Engineer: This site mixes exposed aromatic rings with acidic side chains, so a binder must cover greasy surface without stranding charges. What are we working with?

The target, a bacterial large polyvalent protein associated domain-containing protein: MMYPFMTLNDETEIVHSEMKPDGRVKVYIEKPDEKVCFKHATCWLPDYTWEDIYGFSQNDIKKIQEIIESTANLILEFSQEGGFQGAANL

The starting antibody Fv: VH: QITLKESGPTLVKPTQTLTLTCTFSGFSLDMPVIMLSWIRQPPGKALEWLASISSLGNTINNPSLKSRLTVTKDTSKNQVVLTMTNMDPVDTATYYCARADRLNDGGIVISVWGQGTLVTVSS VL: DIQMTQSPSSLSTSVGDRVTITCRASQGIENNLAWYQQKPGKAPKLLIYAASNLASGVASRFSGSGSGTDFTFTISSLQPEDVATYFCQQYFRAPQTFGQGTKLEIK

The predicted pose of the binder on its target:
């Protein structure tokens, strides 16, 4: 299940999974694009392992990773509590 | 068993707005690999892709129709809604909703189609 | 937009015959091509994706090949239930576009 986290100014959406049994969290990034329909990429926390990158440049990925790094503690916390909405009920 | 069904009016007048609902079962539109597309086929012509909506609610419209199309979803009801403004007789077609799946290489393939609904635009 | 040109537009042949349908893209689409079967009054059905991959539950007499701009769909031995319209679709670039279709009949 993927939980909403953040929308960037350029319509890039950042969402995250629940924390997996091995302690990893999937972070999924998607941006609408008129040529390829949707640019997307996956980043695994806490190791910042990237996979399934489509349409994003390496510079784009670097900028997105900086945002994920600056908010990683929140992503990890929310992933254990049913996302932002679940955590807000604590 | 995945199914999709289009519902809405079968006859609209020129200039009216068409609203079609796709009700689906056997899956939820809540995984990034799953999308829903709208496609139409005018009588005797090739199929035309209209729009796609991701599980995140992001939409991409066919540029030739971009300003006329709106696609929204209601995940709790397993529904996606197409709204198309300013209908014209040339928009007479069979309208399909379809599930699309993202492959590992990023390709997006239509995996399951609805039965389609014929919409006639006439005075 | 990427145009898909499909041939022939119609085909009539006998049960047991090999059927070949071609699809040409106006520009390179790598292997981002799907084939669909549509019987009269029914929803289209995915047969082949990524040019050559058989979709789940699809009979092995169906096959596809090609890459780039030239693609071929084959039924190795035509069966009576294969009477349908067949069409290709590119999914390399938006807008995704379709061939006109090939109506397949049995003599």
């Amino acid at each position: 299940m993927m939980y909403p986290f953040m929308t960037l100014n350029d319509e890039t959406e950042i969402v995250h999974s629940e924390m997996k049994p091995d302690g990893r969290v999937k972070v999924y990034i998607e941006k609408p694009d008129e040529k390829v329909c949707f640019k997307h990429a996956t980043c695994w926390l806490p190791d910042y392992t990237w996979e399934d990158i489509y349409g994003f440049s390496q510079n784009d990925i670097k900028k997105i990773q900086e945002i994920i790094e600056s908010t990683a503690n929140l992503i990890l916390e929310f992933s254990q509590e049913g996302g932002f909405q679940g955590a807000a009920n604590l | 068993q995945i199914t999709l069904k289009e519902s809405g009016p079968t006859l609209v007048k020129p200039t009216q707005t068409l609203t079609l609902t796709c009700t689906f079962s056997g899956f939820s539109l809540d995984m990034p690999v799953i999308m829903l597309s709208w496609i139409r086929q005018p009588p005797g012509k090739a199929l035309e892709w209209l729009a796609s909506i991701s599980s995140l609610g992001n939409t991409i419209n066919n540029p030739s129709l971009k300003s006329r199309l709106t696609v929204t979803k209601d995940t709790s009801k397993n529904q996606v809604v197409l709204t198309m403004t300013n209908m014209d007789p040339v928009d007479t077609a069979t309208y399909y909703c379809a599930r699309a799946d993202r492959l590992n290489d990023g390709g997006i393939v239509i995996s399951v189609w609805g039965q389609g609904t014929l919409v006639t635009v006439s005075s | 937009d990427i145009q898909m040109t499909q041939s022939p537009s119609s085909l009539s042949t006998s049960v047991g015959d090999r059927v070949t349908i071609t699809c040409r893209a106006s520009q390179g689409i790598e292997n981002n091509l799907a084939w669909y079967q549509q019987k009269p009054g029914k929803a289209p059905k995915l047969l082949i994706y990524a040019a050559s991959n058989l979709a789940s539950g699809v009979a092995s007499r169906f096959s596809g090949s090609g890459s780039g701009t030239d693609f071929t769909f084959t039924i190795s031995s035509l069966q009576p239930e294969d009477v349908a319209t067949y069409f290709c679709q590119q999914y390399f670039r938006a807008p995704q576009t379709f061939g006109q279709g090939t109506k397949l009949e049995i003599k």

Analyst: All structures and binding outcomes here are computed, not measured. H: and L: mark the binder's heavy and light chains, each numbered sequentially; target residues have no prefix. Each step mutates the parent, the best design so far, and only improvements carry forward.

Engineer: H:S54 in CDR-H2 hydrogen-bonds to E30 and touches F38, while H:T59 grazes P32 and F38. Would H:S54->N/H:T59->V outcompete the parent?

Analyst: No, it is predicted to lose. No reliable pose emerges, so the cause is unclear.

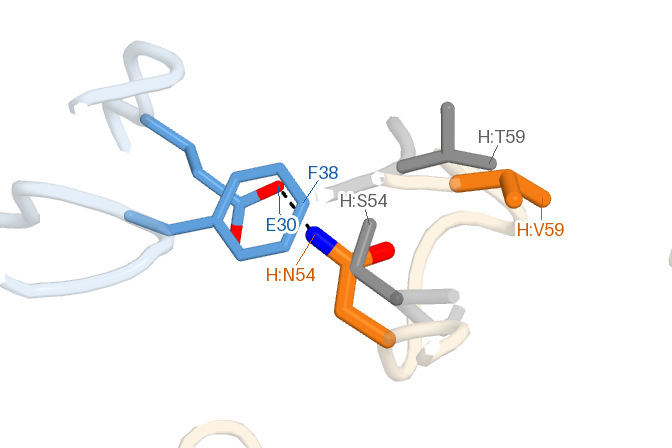
H:S54->N/H:T59->V near E30 and F38, with old side chains gray, new ones orange and target residues blue. These views use one predicted model apiece and draw its polar contacts as dashes; the description keeps to bonds found in a majority of the models.

Engineer: H:I108 touches C37, and L:A94 shares a backbone hydrogen bond with K35. Is H:I108->N/L:A94->V tolerated?

Analyst: Yes, predicted affinity improves greatly, making this the parent. L:V94 keeps that bond and nestles against E34, K35 and C37, while H:N108 only skims the target. Valine probably fills out the loop contact, though either mutation could contribute.

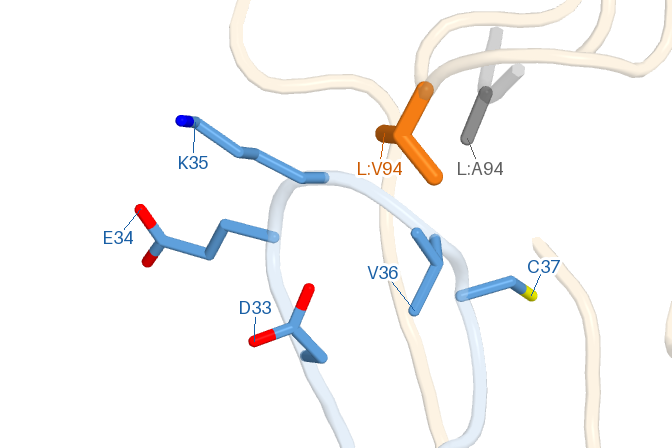
L:A94->V beside E34, K35 and C37.

Engineer: H:I60 contacts P32, D33, C37 and F38; L:Q96 brushes C37. Does H:I60->Y/L:Q96->F make a better binder?

Analyst: No, a poorer one in the prediction. Both rings reach C37, but the pose shifts and H:Y60 trades P32 for E34. The added bulk may displace the loop contacts.

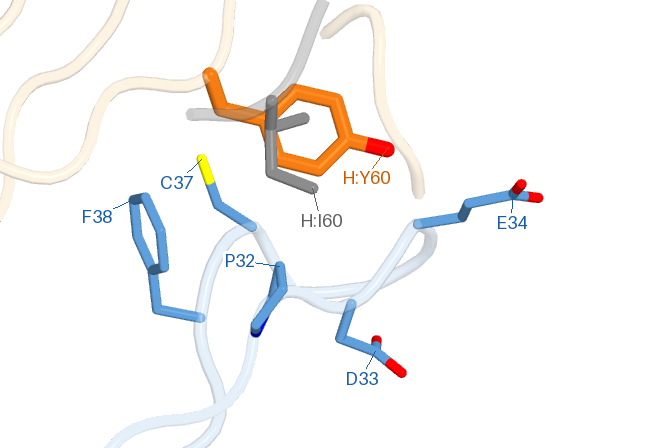
H:I60->Y among P32, E34, C37 and F38.

Engineer: H:R102 in CDR-H3 salt-bridges E30, hydrogen-bonds to Y28 and touches H40. With H:S54->R/H:R102->L, which also replaces the serine bonded to E30, which way would binding move?

Analyst: Sharply downward, the prediction says, with no dependable pose. Removing two partners of E30 could be responsible, as could crowding.

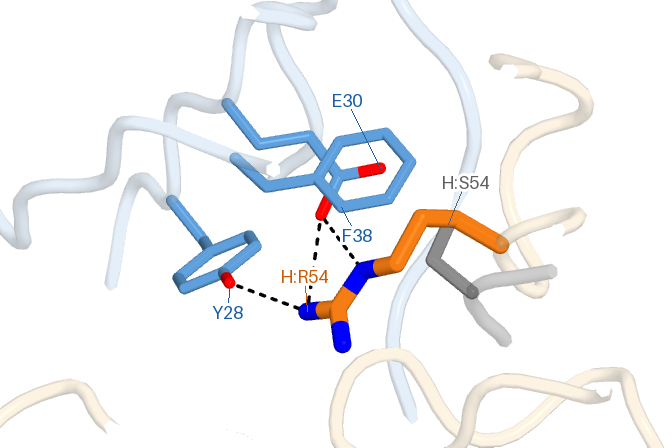
H:S54->R near Y28, E30 and F38.

Engineer: Would H:S54->K/L:V94->A, changing the contacts at E30 and F38 and along the K35 loop, outcompete the parent?

Analyst: No, it is expected to lose heavily, and its pose is uncertain. Lysine complements E30 in charge but may not fit, while alanine offers the loop less surface.

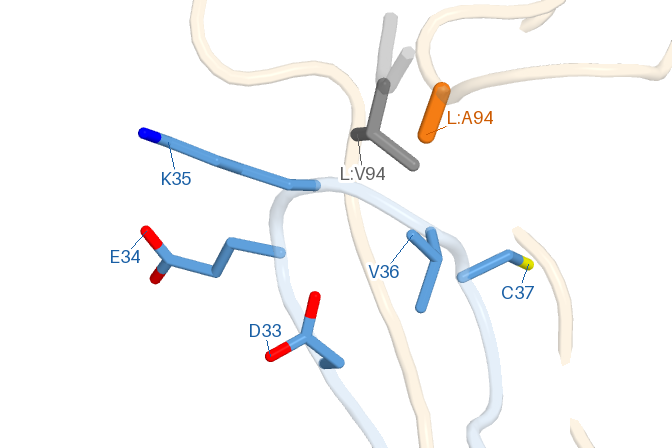
L:V94->A beside E34, K35 and C37.

Engineer: H:N58 hydrogen-bonds to E30 and touches P32 and F38; L:V94 lines the K35 loop. Is H:N58->L/L:V94->D tolerated?

Analyst: No, much predicted affinity is lost, and no pose is convincing. Leucine's side chain cannot hydrogen-bond, and aspartate may repel E34.

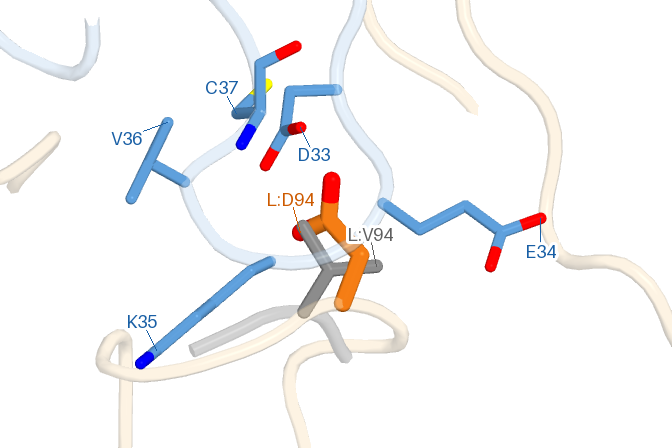
L:V94->D near D33, E34 and K35.

Engineer: H:N108 skims V36 and C37, and L:R93 leans on K35. Is the H:N108->E/L:R93->S version a better binder?

Analyst: No, they are predicted to be on par, so the parent stays. H:E108 meets C37, while L:S93 hardly reaches K35. Both positions may be permissive, or the effects may cancel.

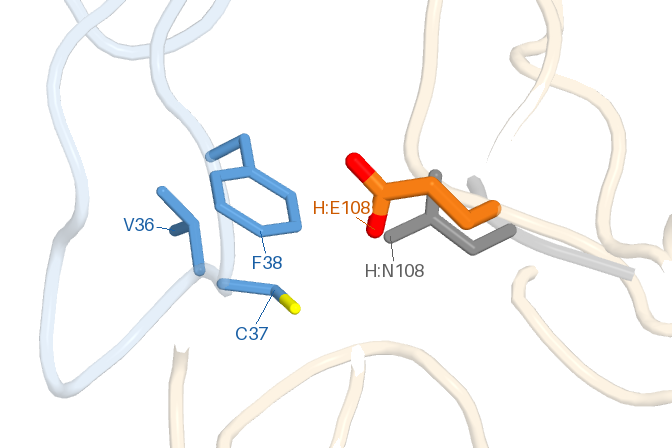
H:N108->E beside V36 and C37.

Engineer: H:G106 grazes H40 and Y54; L:V94 contacts E34, K35 and C37. Where would H:G106->K/L:V94->Q take binding?

Analyst: Downward, as modelled. The lysine finds no steady partner, and L:Q94 loses K35, backbone bond included, which plausibly loosens the hold on that loop.

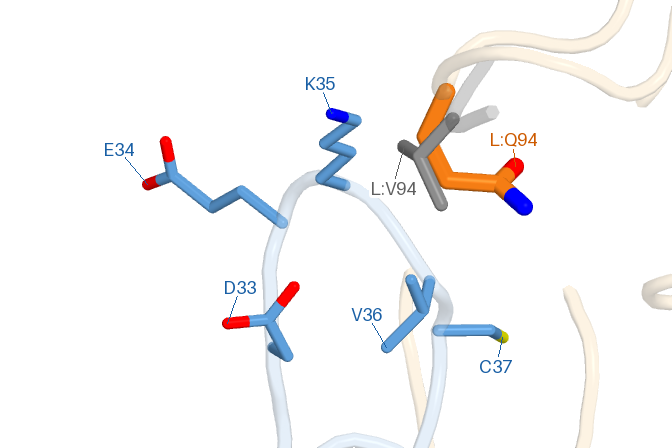
L:V94->Q beside E34, K35 and C37.

Engineer: H:M35 and H:S54 both touch F38, with the serine also bonding to E30. Would H:M35->L/H:S54->K outcompete the parent?

Analyst: No, it is predicted to fall far behind, without a trustworthy pose. Crowding at H:54 is again plausible, but the leucine's effect cannot be separated.

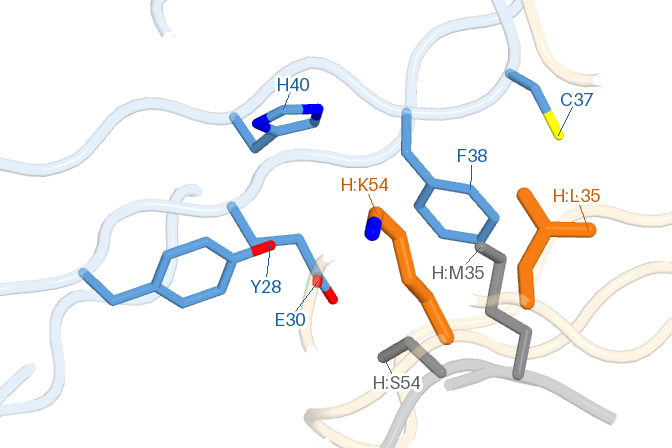
H:M35->L/H:S54->K around E30 and F38.

Engineer: Is H:S54->M/H:R102->T, replacing a hydrogen bond and the salt bridge to E30, tolerated?

Analyst: No, computed affinity drops. H:M54 rests against E30 and F38, and H:T102 keeps only H40. E30 is probably left covered with too few polar partners.

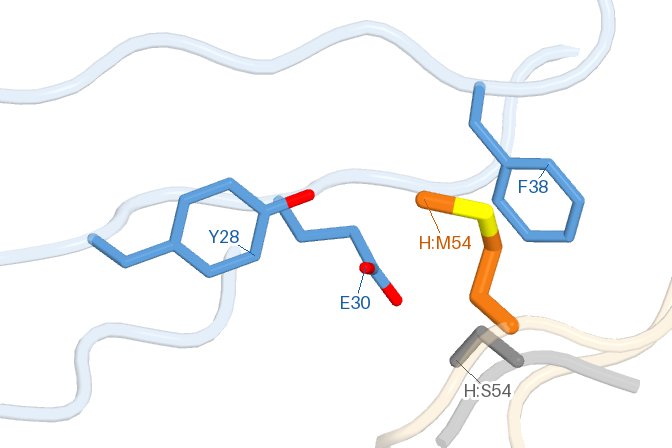
H:S54->M near E30 and F38.

Engineer: L:R93 and L:V94 in CDR-L3 both contact K35. Does L:R93->S/L:V94->A give a better binder?

Analyst: No, a poorer one is predicted. Serine still touches K35, and alanine keeps the backbone bond but loses valine's packing. Since L:R93->S appeared in a neutral pair earlier, losing valine is the likelier cause.

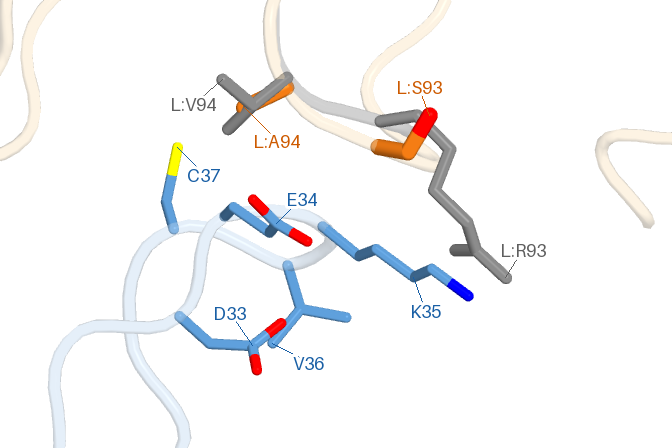
L:R93->S/L:V94->A along E34, K35 and C37.

Engineer: Suppose the parent acquires H:S54->W/H:T59->M, replacing the serine at E30 and the threonine skirting P32 and F38. Which way does binding go?

Analyst: Steeply down, by prediction, with no settled pose. Tryptophan may be too large for the serine's niche.

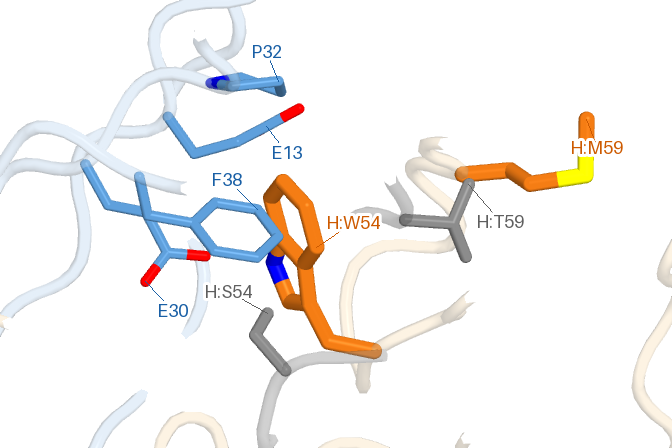
H:S54->W/H:T59->M near E30, P32 and F38.

Engineer: H:T59 sits at the interface's edge, while H:I60 contacts P32, D33, C37 and F38. Would H:T59->V/H:I60->Y outcompete the parent?

Analyst: No, a large loss is predicted, and the pose is unresolved. Each mutation has appeared in another losing pair, so either could be responsible.

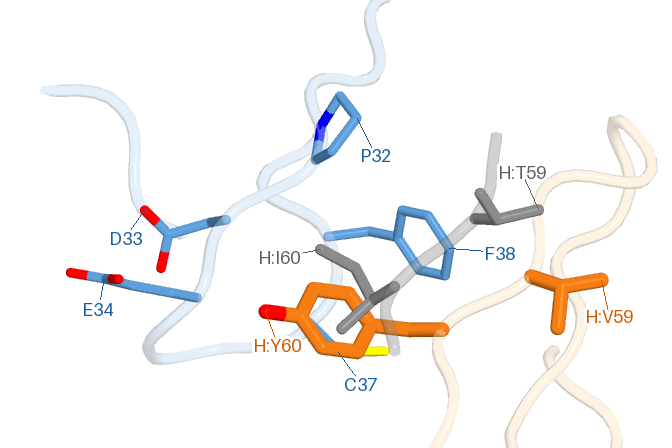
H:T59->V/H:I60->Y near P32, C37 and F38.

Engineer: In CDR-H1, H:P32 touches M2 and Y28, and H:V33 has no stable contact. Is H:P32->L/H:V33->L tolerated?

Analyst: Yes, predicted affinity even improves, and this becomes the parent. H:L32 retains both contacts, and H:L33 reaches Y28, H40 and D52. H:N58 gains a hydrogen bond to E13, though H:R102 loses its bond to Y28. Broader nonpolar coverage of the strands probably helps.

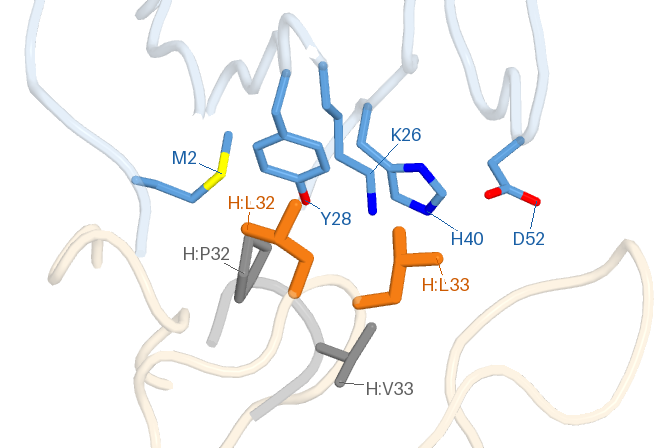
H:P32->L/H:V33->L by M2, Y28, H40 and D52.

Engineer: H:R102 now touches H40 and bonds to D52's backbone; L:F92 brushes K35 and V36. Is H:R102->Y/L:F92->Y a better binder?

Analyst: Yes, it is predicted to be, and it takes over as parent. H:Y102 lies against H40, D52 and Y54, while L:Y92 remains peripheral. That suggests a ring suits this partly aromatic patch.

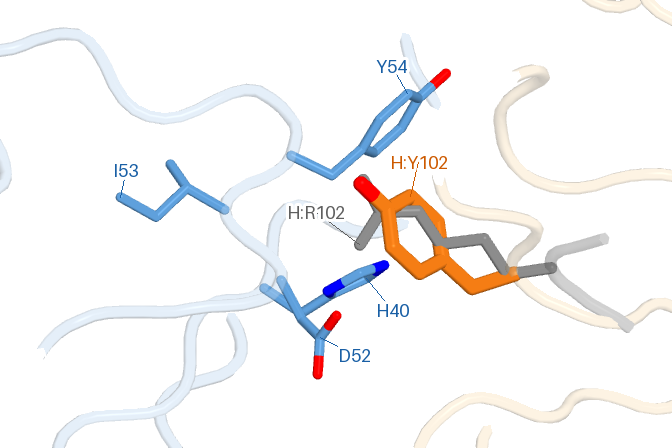
H:R102->Y beside H40, D52 and Y54.

Engineer: H:Y102 covers that patch, and H:G107 grazes Y54. Where would binding move with H:Y102->R/H:G107->S?

Analyst: Far downward, as computed. Arginine hydrogen-bonds to Y28 and H40, but H:L33 loses its contacts. H:S107 still only grazes Y54; replacing glycine may reshape the loop, compounding the loss of the ring.

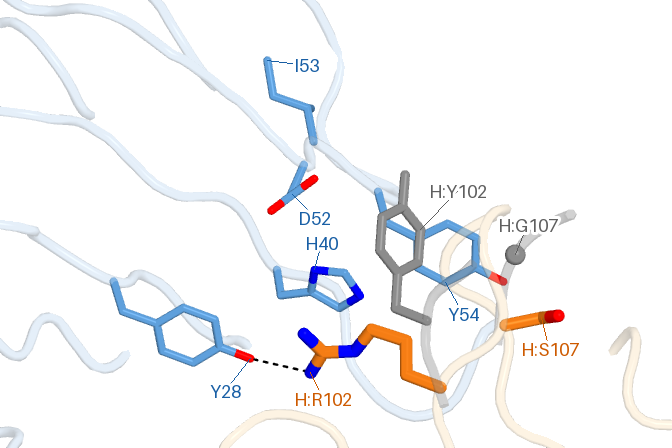
H:Y102->R/H:G107->S near Y28, H40 and Y54.

Engineer: Would H:Y102->R/L:R93->S, changing the contacts at that same patch and at K35, outcompete the parent?

Analyst: No, it is expected to lose. L:S93 retains K35, but H:R102 touches only H40. The missing contacts with D52 and Y54 are the likely cost.

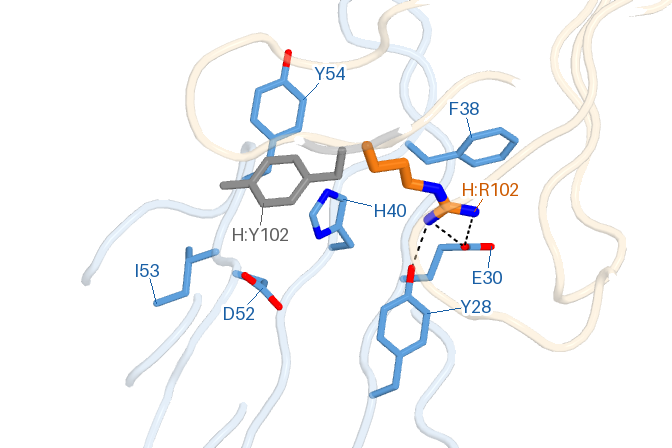
H:Y102->R near H40, D52 and Y54.

Engineer: Which design comes out best?

Analyst: The one carrying H:P32->L/H:V33->L/H:R102->Y/H:I108->N/L:F92->Y/L:A94->V. It is predicted to bind far better than the start, with a confidently modelled interface.

Its sequence: VH: QITLKESGPTLVKPTQTLTLTCTFSGFSLDMLLIMLSWIRQPPGKALEWLASISSLGNTINNPSLKSRLTVTKDTSKNQVVLTMTNMDPVDTATYYCARADYLNDGGNVISVWGQGTLVTVSS VL: DIQMTQSPSSLSTSVGDRVTITCRASQGIENNLAWYQQKPGKAPKLLIYAASNLASGVASRFSGSGSGTDFTFTISSLQPEDVATYFCQQYYRVPQTFGQGTKLEIK

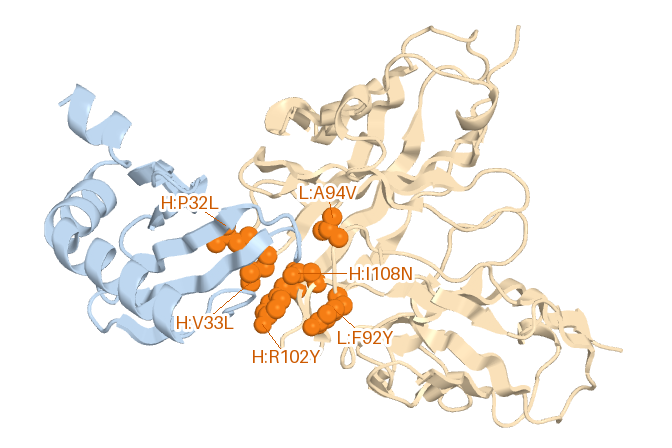
The final complex, with the target pale blue, the binder pale orange and side chains that differ from the start as orange spheres.

Engineer: So what does this target want from a binder?

Analyst: The predictions favor compact hydrogen-bonding residues at H:54 and H:58 to satisfy E30, surrounded by nonpolar ones: H:M35 and H:I60 on F38, H:L56 on V15 and Y28, and leucines at H:32 and H:33 spanning M2, Y28 and H40. They also favor tyrosine at H:102 against H40, D52 and Y54, and valine at L:94, with its backbone bond to K35 intact.

Because the mutations come in pairs, these individual preferences are inferences. On that basis, avoid enlarging H:S54, stripping E30 of polar partners, putting tyrosine at H:60, or making L:94 smaller or polar.